# Mutating a minibinder against a predicted thioesterase from Bermanella

Our target is a predicted thioesterase from Bermanella, possibly just one domain of it.

Target sequence: MSDMQWDYEQPFTMEVCIAEKDTDRLGHTNNQVYLNWMEEISWQHIEAVGITWEKQEADGKAMAIRHTELDYENASYAGEQIIVATWITSCERRMTTSRAFQIVRVQDQKTLVRGRCDYVCIDLKRGKPARMPDWYEATLKSMIPESLSAASQE

Starting minibinder: MDYEILELDIELAPSGRFYRVAGRVRDDEGEYDVVFYISLKGNLMGFANNKSREIRRFIKEYIESQ

A model of the two together, with the target as the first chain:
């Protein structure tokens, strides 16, 4: 099996076999199912690096989605093996974070979906924008691909 | 590809939402340490390269065959 061609280095990934329940009457994977996988991998990604819900709740700070974009490039079908990949692509001023996604079919290495999310840190009690703790920002920044960090200013 | 499992530790995460798997395996090219995650639905997750994905699948199948 050859290496996947990812948009950035060192993705966090989730391997999925598409089930019939994930498809519509045309046999295509439902577009909203990709969003569900993106949400799932996002939570696990930060959990894997120690940003647990327990810590976020204790600090009273969490990231809320402000914007989501998806490009549906190729259809997929039940029984196909896919890999969902994600990266933190920016983290600024202890307030905002961006994330990219790429979903690839294993058998032909075609990209099925590309996505991005923009987040803002929210004070959980007030429901208003707030700065994240320093440790949270440092952890997120450590996950940004080196190629994006080196380019830093565009 | 034949892998031999040298060490395997499986823990349910404190959140109760996934298992953390830490393992050490051997093949004819070397020994590898891996840490990865299995969701309650059975989805493999972790930081990827090709070798890690192969090893994760092998370990998951081993766990399921027990």
């Amino acid at each position: 099996m050859s290496d996947m061609q990812w948009d950035y280095e060192q993705p966090f990934t989730m391997e999925v076999c598409i089930a019939e329940k994930d498809t519509d009457r045309l046999g295509h994977t439902n577009n909203q199912v990709y969003l569900n996988w993106m949400e799932e991998i996002s939570w696990q990604h930060i959990e894997a690096v120690g940003i647990t819900w327990e810590k976020q709740e204790a600090d009273g700070k969490a990231m809320a989605i402000r914007h989501t974009e998806l490009d549906y490039e190729n259809a997929s079908y039940a029984g196909e093996q896919i890999i969902v990949a994600t990266w933190i692509t920016s983290c600024e001023r202890r307030m905002t974070t961006s994330r990219a996604f790429q979903i690839v079919r294993v058998q032909d290495q075609k990209t099925l979906v590309r996505g991005r999310c923009d987040y803002v840190c929210i004070d959980l009690k007030r429901g208003k924008p707030a700065r994240m703790p320093d440790w949270y920002e440092a952890t997120l920044k450590s996950m940004i691909p080196e190629s994006l960090s080196a380019a830093s200013q565009e | 590809m034949d892998y031999e499992i040298l060490e395997l530790d499986i823990e349910l995460a404190p959140s109760g939402r996934f298992y953390r798997v830490a393992g050490r395996v051997r093949d004819d090219e070397g020994e590898y340490d891996v840490v990865f995650y299995i969701s309650l639905k059975g989805n493999l997750m972790g930081f990827a390269n090709n070798k890690s994905r192969e090893i994760r699948r092998f370990i998951k199948e081993y766990i399921e065959s027990q």

Every structure and every effect on binding here comes from a computer model's assessment of the interface, and none is measured.

## Round 1: Leu44Gly

We begin with Leu44Gly, in the binder's fourth strand, and it brings a large predicted loss. Leu44 makes a backbone hydrogen bond with Glu15, on a target strand, and rests its side chain against the same residue. With glycine, the model cannot place the binder reliably. Glycine could still make that bond, but it has no side chain and tends to loosen strands, which probably undermines the pairing. We keep leucine.

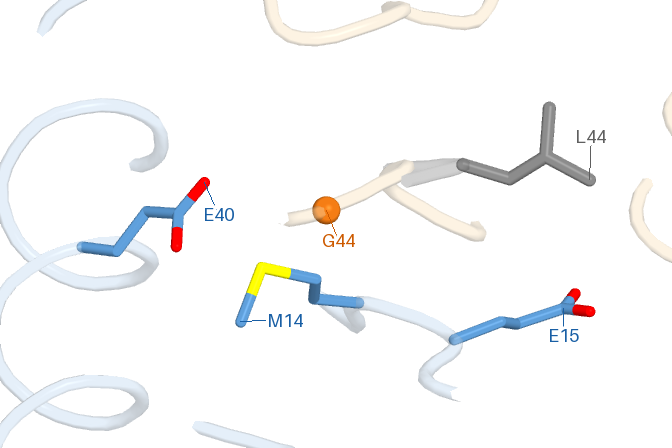
Binder Leu44Gly, laid onto the earlier design's pose near target Met14, Glu15 and Glu40, with the old side chain in gray, the new in orange and target residues in blue. The close-ups each come from a single predicted structure, whose polar contacts are dashed; some don't hold up in repeat predictions, and the text doesn't count them.

## Round 2: Met45Gln

One step along the strand, Met45Gln is strongly disfavored by the calculation. Met45 lies against the target's Phe12 and Met14, on the strand, and Gln44, on a helix. With glutamine, the docking becomes uncertain. The two side chains are similar in length, so the likely trouble is a polar amide on a largely greasy patch. Methionine stays.

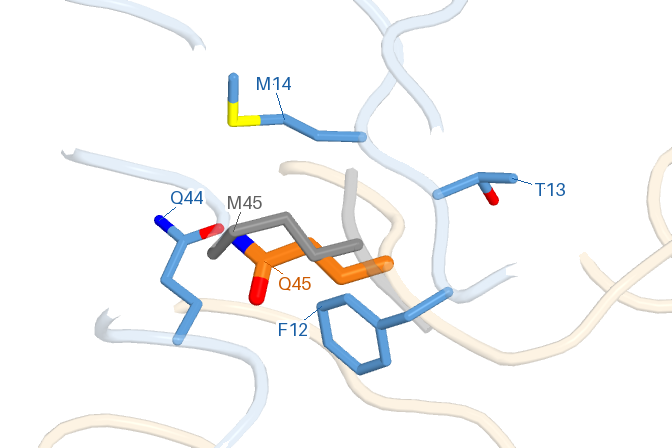
Binder Met45Gln with target Phe12, Thr13, Met14 and Gln44.

## Round 3: Pro14Asn and Asn43Arg

Now take Pro14Asn, in a loop, together with Asn43Arg, in the fourth strand: the pair is predicted to strengthen binding. Pro14 has no consistent contact, while Asn14 grazes the target's Glu47, Thr52 and Glu54. Asn43 touches only target Met14, whereas Arg43 lies across Met14 and Val16 and forms a salt bridge with Glu40.

Arginine seems well suited here, with a hydrocarbon stem for the nonpolar residues and a positive tip for the acid. Still, the mutations arrive together, so we cannot divide the credit. Both enter the best design so far.

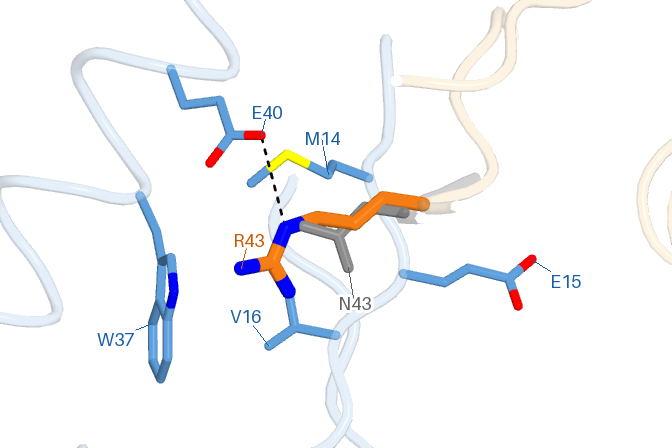
Binder Asn43Arg with target Met14, Glu15, Val16, Trp37 and Glu40.

## Round 4: Arg53Gln

In the binder's helix, Arg53Gln is predicted to be neutral. Arg53 leans on target Ile83, and glutamine only brushes Thr13, Glu15 and Ile83. Meanwhile, binder Ala48 shifts its contact from target Thr13 to Pro11. The arginine's contact with Ile83 apparently contributes little, but with nothing gained, we retain Arg53.

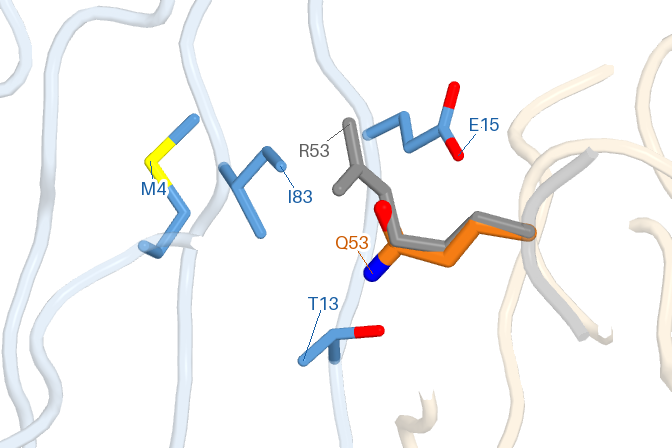
Binder Arg53Gln with target Met4, Thr13, Glu15 and Ile83.

## Round 5: Arg43Ile

Back in the fourth strand, Arg43Ile badly underperforms the best design so far in silico. Where arginine covers target Met14 and Val16 and pairs with Glu40, isoleucine leaves the model without a dependable complex. It is hydrophobic and comfortable in strands, but it is short and uncharged. We can infer that a greasy side chain alone does not replace arginine, which stays.

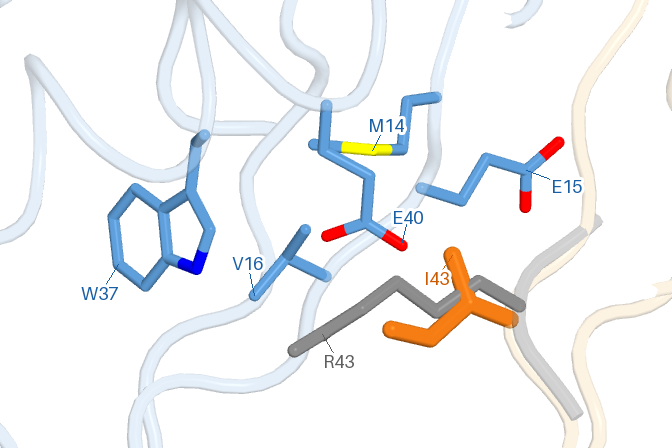
Binder Arg43Ile with target Met14, Glu15, Val16, Trp37 and Glu40.

## Round 6: Tyr37Ser

Tyr37Ser, in the binder's third strand, is predicted to weaken binding. The tyrosine ring sits against target Phe12 and Ala48, spanning strand and helix. Serine gives up both and makes only glancing contact with Gln44. It is presumably too small to cover this nonpolar surface, so we hold on to tyrosine.

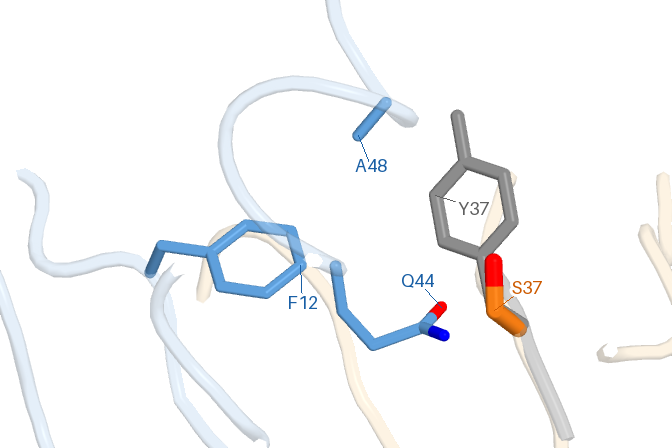
Binder Tyr37Ser with target Phe12, Gln44 and Ala48.

## Round 7: Arg43Trp

With Arg43Trp, we get a predicted loss. Arginine's contacts with target Met14, Val16 and Glu40 give way to a binding mode the model is unsure of. Tryptophan offers plenty of surface, but like isoleucine it cannot form the salt bridge. Bulk does not seem to substitute for a flexible, positively charged side chain, and Arg43 remains.

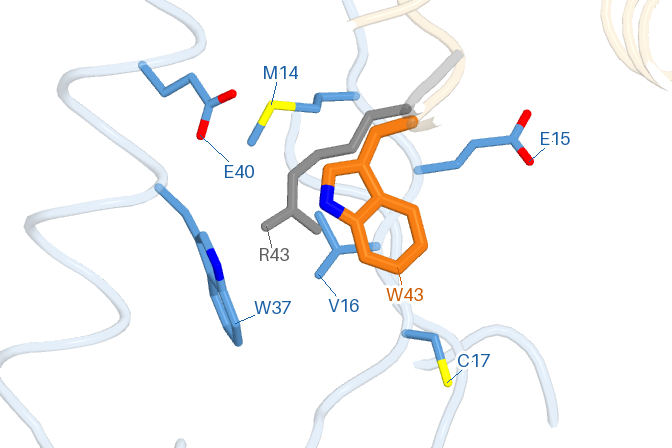
Binder Arg43Trp with target Met14, Glu15, Val16, Cys17, Trp37 and Glu40.

## Round 8: Met45His and Phe47Val

Next come Met45His and Phe47Val, both in the fourth strand, and the calculation heavily disfavors the combination. Before the change, Met45 contacts target Phe12, Met14 and Gln44, and Phe47 contacts Phe12, His45 and Val49. Afterward, no reliable placement emerges. Histidine is more polar than methionine and valine is much smaller than phenylalanine, so either could spoil the fit around Phe12. We cannot tell which matters more, and we take neither.

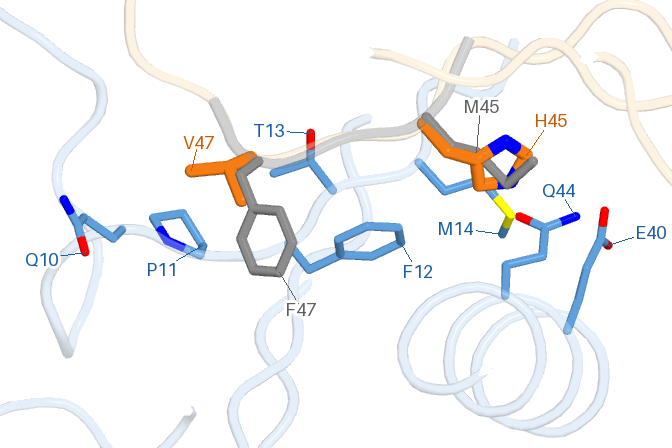
Binder Met45His and Phe47Val with target Gln10, Pro11, Phe12, Thr13, Met14, Glu40 and Gln44.

## Round 9: Arg17Asn and Arg43Asp

Pairing Arg17Asn, in the second strand, with Arg43Asp is predicted to be severely deleterious. Arg17 has no lasting contact, while Arg43 engages target Met14, Val16 and Glu40. The double mutant has no convincing docked position. Aspartate would put a negative charge near Glu40, a plausible cause that fits the other substitutions for Arg43, although Arg17Asn may contribute too. Both arginines stay.

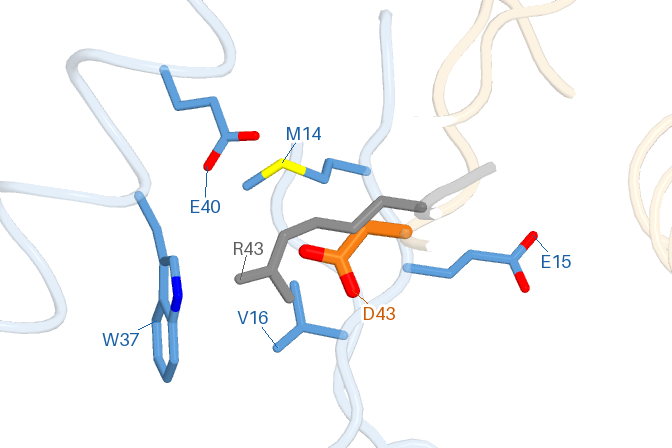
Binder Arg43Asp with target Met14, Glu15, Val16, Trp37 and Glu40.

## Round 10: Met45Thr and Glu54Met

Together, Met45Thr and the helix mutation Glu54Met underperform in silico. Threonine keeps methionine's target partners, Phe12, Met14 and Gln44, and even adds a hydrogen bond to Gln44. Binder position 54 has no regular contact with either side chain.

Notice that an added hydrogen bond does not guarantee a predicted gain. Threonine may fill this patch less well, and like glutamine and histidine it is more polar than methionine. But Glu54Met could also be responsible, and we drop both.

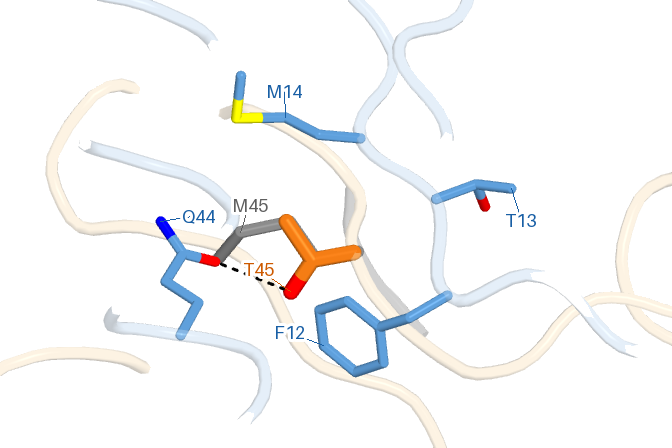
Binder Met45Thr with target Phe12, Thr13, Met14 and Gln44.

## Round 11: Arg17Lys

Arg17Lys makes no appreciable difference in the calculation. The binder's arginine has no persistent partner, and lysine just skims target Gln44. This swap preserves the charge at the edge of the interface, which may be why it matters so little. We continue with Arg17.

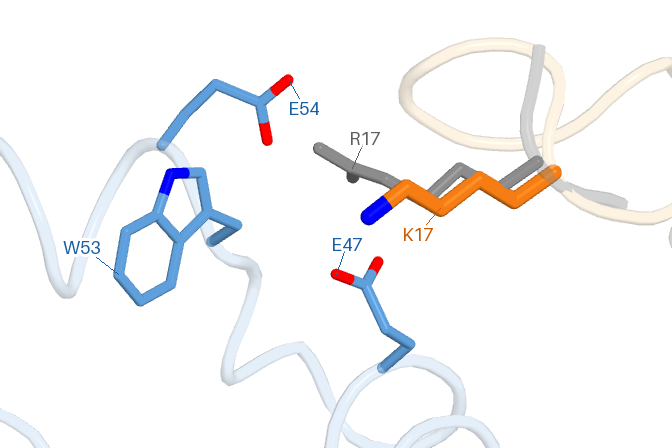
Binder Arg17Lys with target Glu47, Trp53 and Glu54.

## Round 12: Asn50Leu

For Asn50Leu, in the binder's helix, the predicted effect is neutral. Asn50 lies against target Ser2 and Asp3, hydrogen bonding to the backbone of Ser2 and to Asp3. Leucine trades all that for contact with Met1, and binder Ala48 again shifts from target Thr13 to Pro11. Chain ends are often mobile, so bonds to this one may be worth little, or the new contacts may compensate. Asn50 stays.

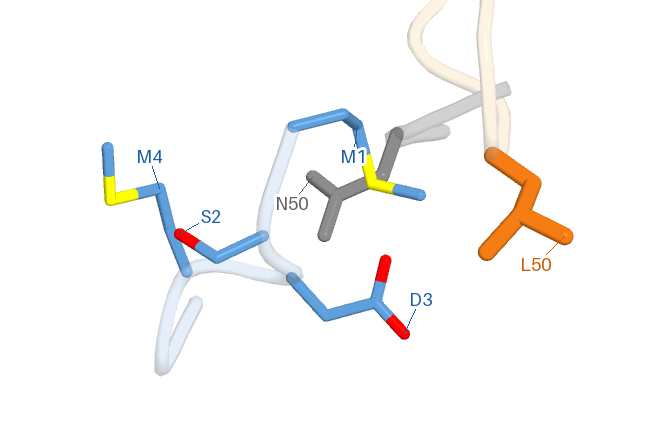
Binder Asn50Leu with target Met1, Ser2, Asp3 and Met4.

## Round 13: Phe47Trp

Phe47Trp, in the fourth strand, is favored by the calculation. Tryptophan preserves phenylalanine's contacts with target Phe12, His45 and Val49, and also reaches target Ala48. Elsewhere, binder Ser15 gains a hydrogen bond to target Glu47. The larger ring probably fills the space between the target's strand and helix more completely. Trp47 joins the best design so far.

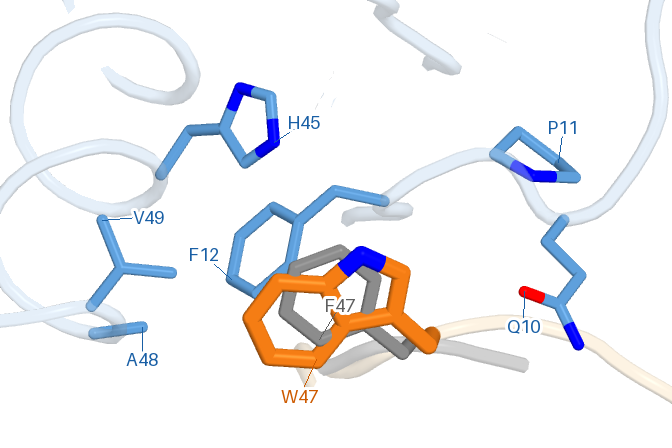
Binder Phe47Trp with target Gln10, Pro11, Phe12, His45, Ala48 and Val49.

## Round 14: Glu54His

Glu54His, in the binder's helix, produces a large predicted loss. Glu54 has no consistent contact with the target, yet with histidine the model cannot settle on a complex. The contacts do not explain this. An effect on the binder's own structure or charge is conceivable, which is another reason for caution about blaming threonine in round 10. We keep glutamate.

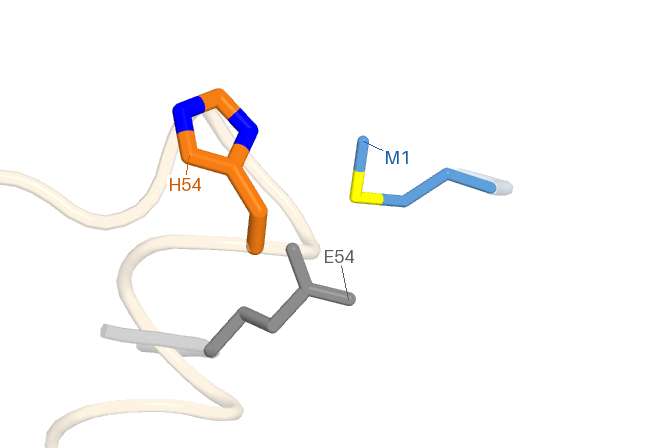
Binder Glu54His, laid onto the earlier design's pose, with target Met1.

## Round 15: Arg57His

Further along that helix, Arg57His is predicted to be beneficial. Arg57 forms a salt bridge with target Glu15. Histidine instead hydrogen bonds to Glu15 and rests against it, while binder Arg53 takes over the salt bridge. The shorter side chain may leave room for both residues to engage the glutamate. We carry His57 forward, alongside an Arg53 that now has a different job than in round 4.

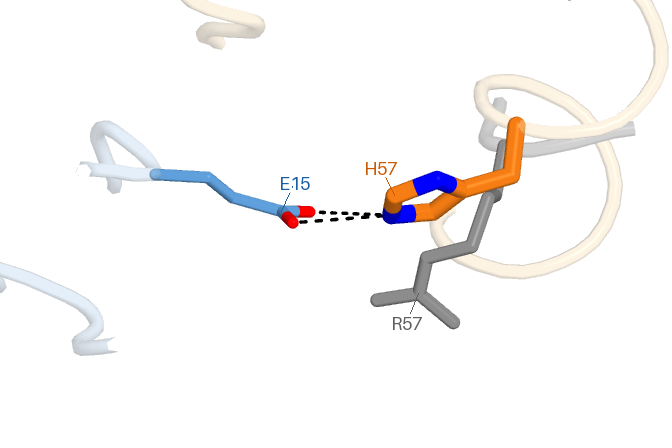
Binder Arg57His with target Glu15.

## Round 16: Phe18Ser

Phe18Ser, in the second strand, outperforms the best design so far in silico. Phe18 lies against Gln44 and Glu47 on the target helix, whereas serine hydrogen bonds to Gln44. In the neighboring binder loop, Asn14 now sits against target Glu47 and makes a hydrogen bond to it involving the backbone, and Ser15 bonds to target Glu54. Binder Tyr37, however, loses its contact with Phe12.

Compare this with Tyr37Ser. That ring covers nonpolar residues, while this one faces polar ones, and removing it plausibly lets the loop settle closer. We keep Ser18.

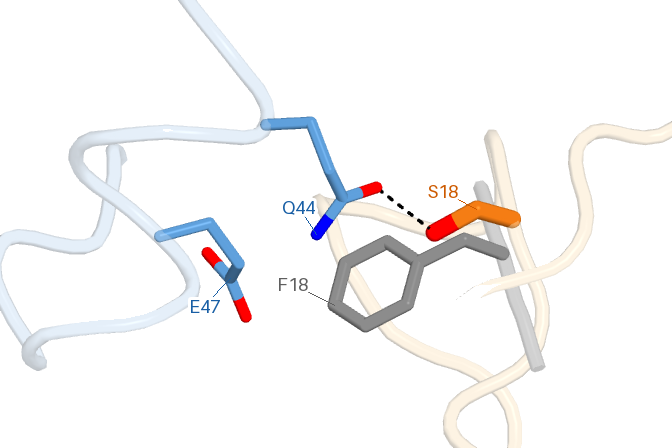
Binder Phe18Ser with target Gln44 and Glu47.

## The final design

The best design overall carries Pro14Asn, Phe18Ser, Asn43Arg, Phe47Trp and Arg57His. The calculation favors it over the start by a wide margin, and its interface is modelled with confidence.

Final sequence: MDYEILELDIELANSGRSYRVAGRVRDDEGEYDVVFYISLKGRLMGWANNKSREIRHFIKEYIESQ

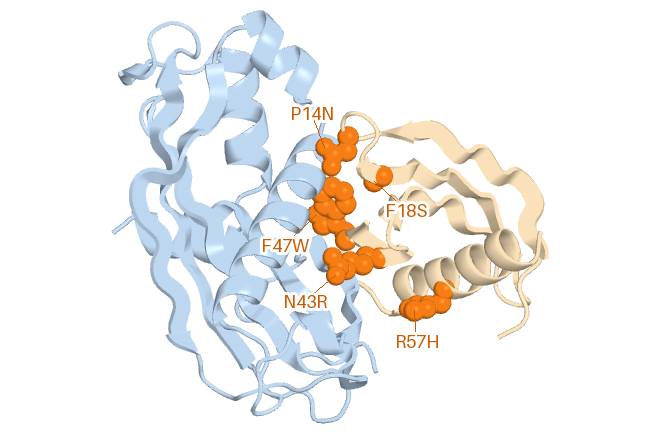
The whole final complex, with the target in pale blue, the binder in pale orange and the side chains that differ from the start as orange spheres.

## What this target wants from a binder

The predictions favor a binder that pairs a strand with the target's own. Binder Leu44, Gly46 and Ala48 make backbone hydrogen bonds to target Glu15, Thr13 and Pro11, respectively. Beside that pairing, the model prefers substantial hydrophobic side chains: methionine at binder position 45 against Phe12 and Met14, tryptophan at 47 against Phe12, His45 and Val49, and tyrosine at 37 against the target helix.

Around this core, the predictions favor polar partners for a largely acidic rim. Binder Arg43 reaches over Met14 and Val16 to Glu40, while Arg53 and His57 share Glu15. A small polar residue at binder position 18 suits target Gln44, and accompanies bonds from the binder's loop to Glu47 and Glu54.

The calculations argue against glycine at binder position 44, a polar replacement for Met45, serine at 37, and a hydrophobic or probably an acidic residue at 43. Binder positions 17 and 50 tolerate the single substitutions tried, and binder Lys41 sits near target Lys21, a like-charge pairing that remains untested. Histidine at binder position 54 is also best avoided, a reminder that a residue with no steady contact can still matter greatly to predicted binding.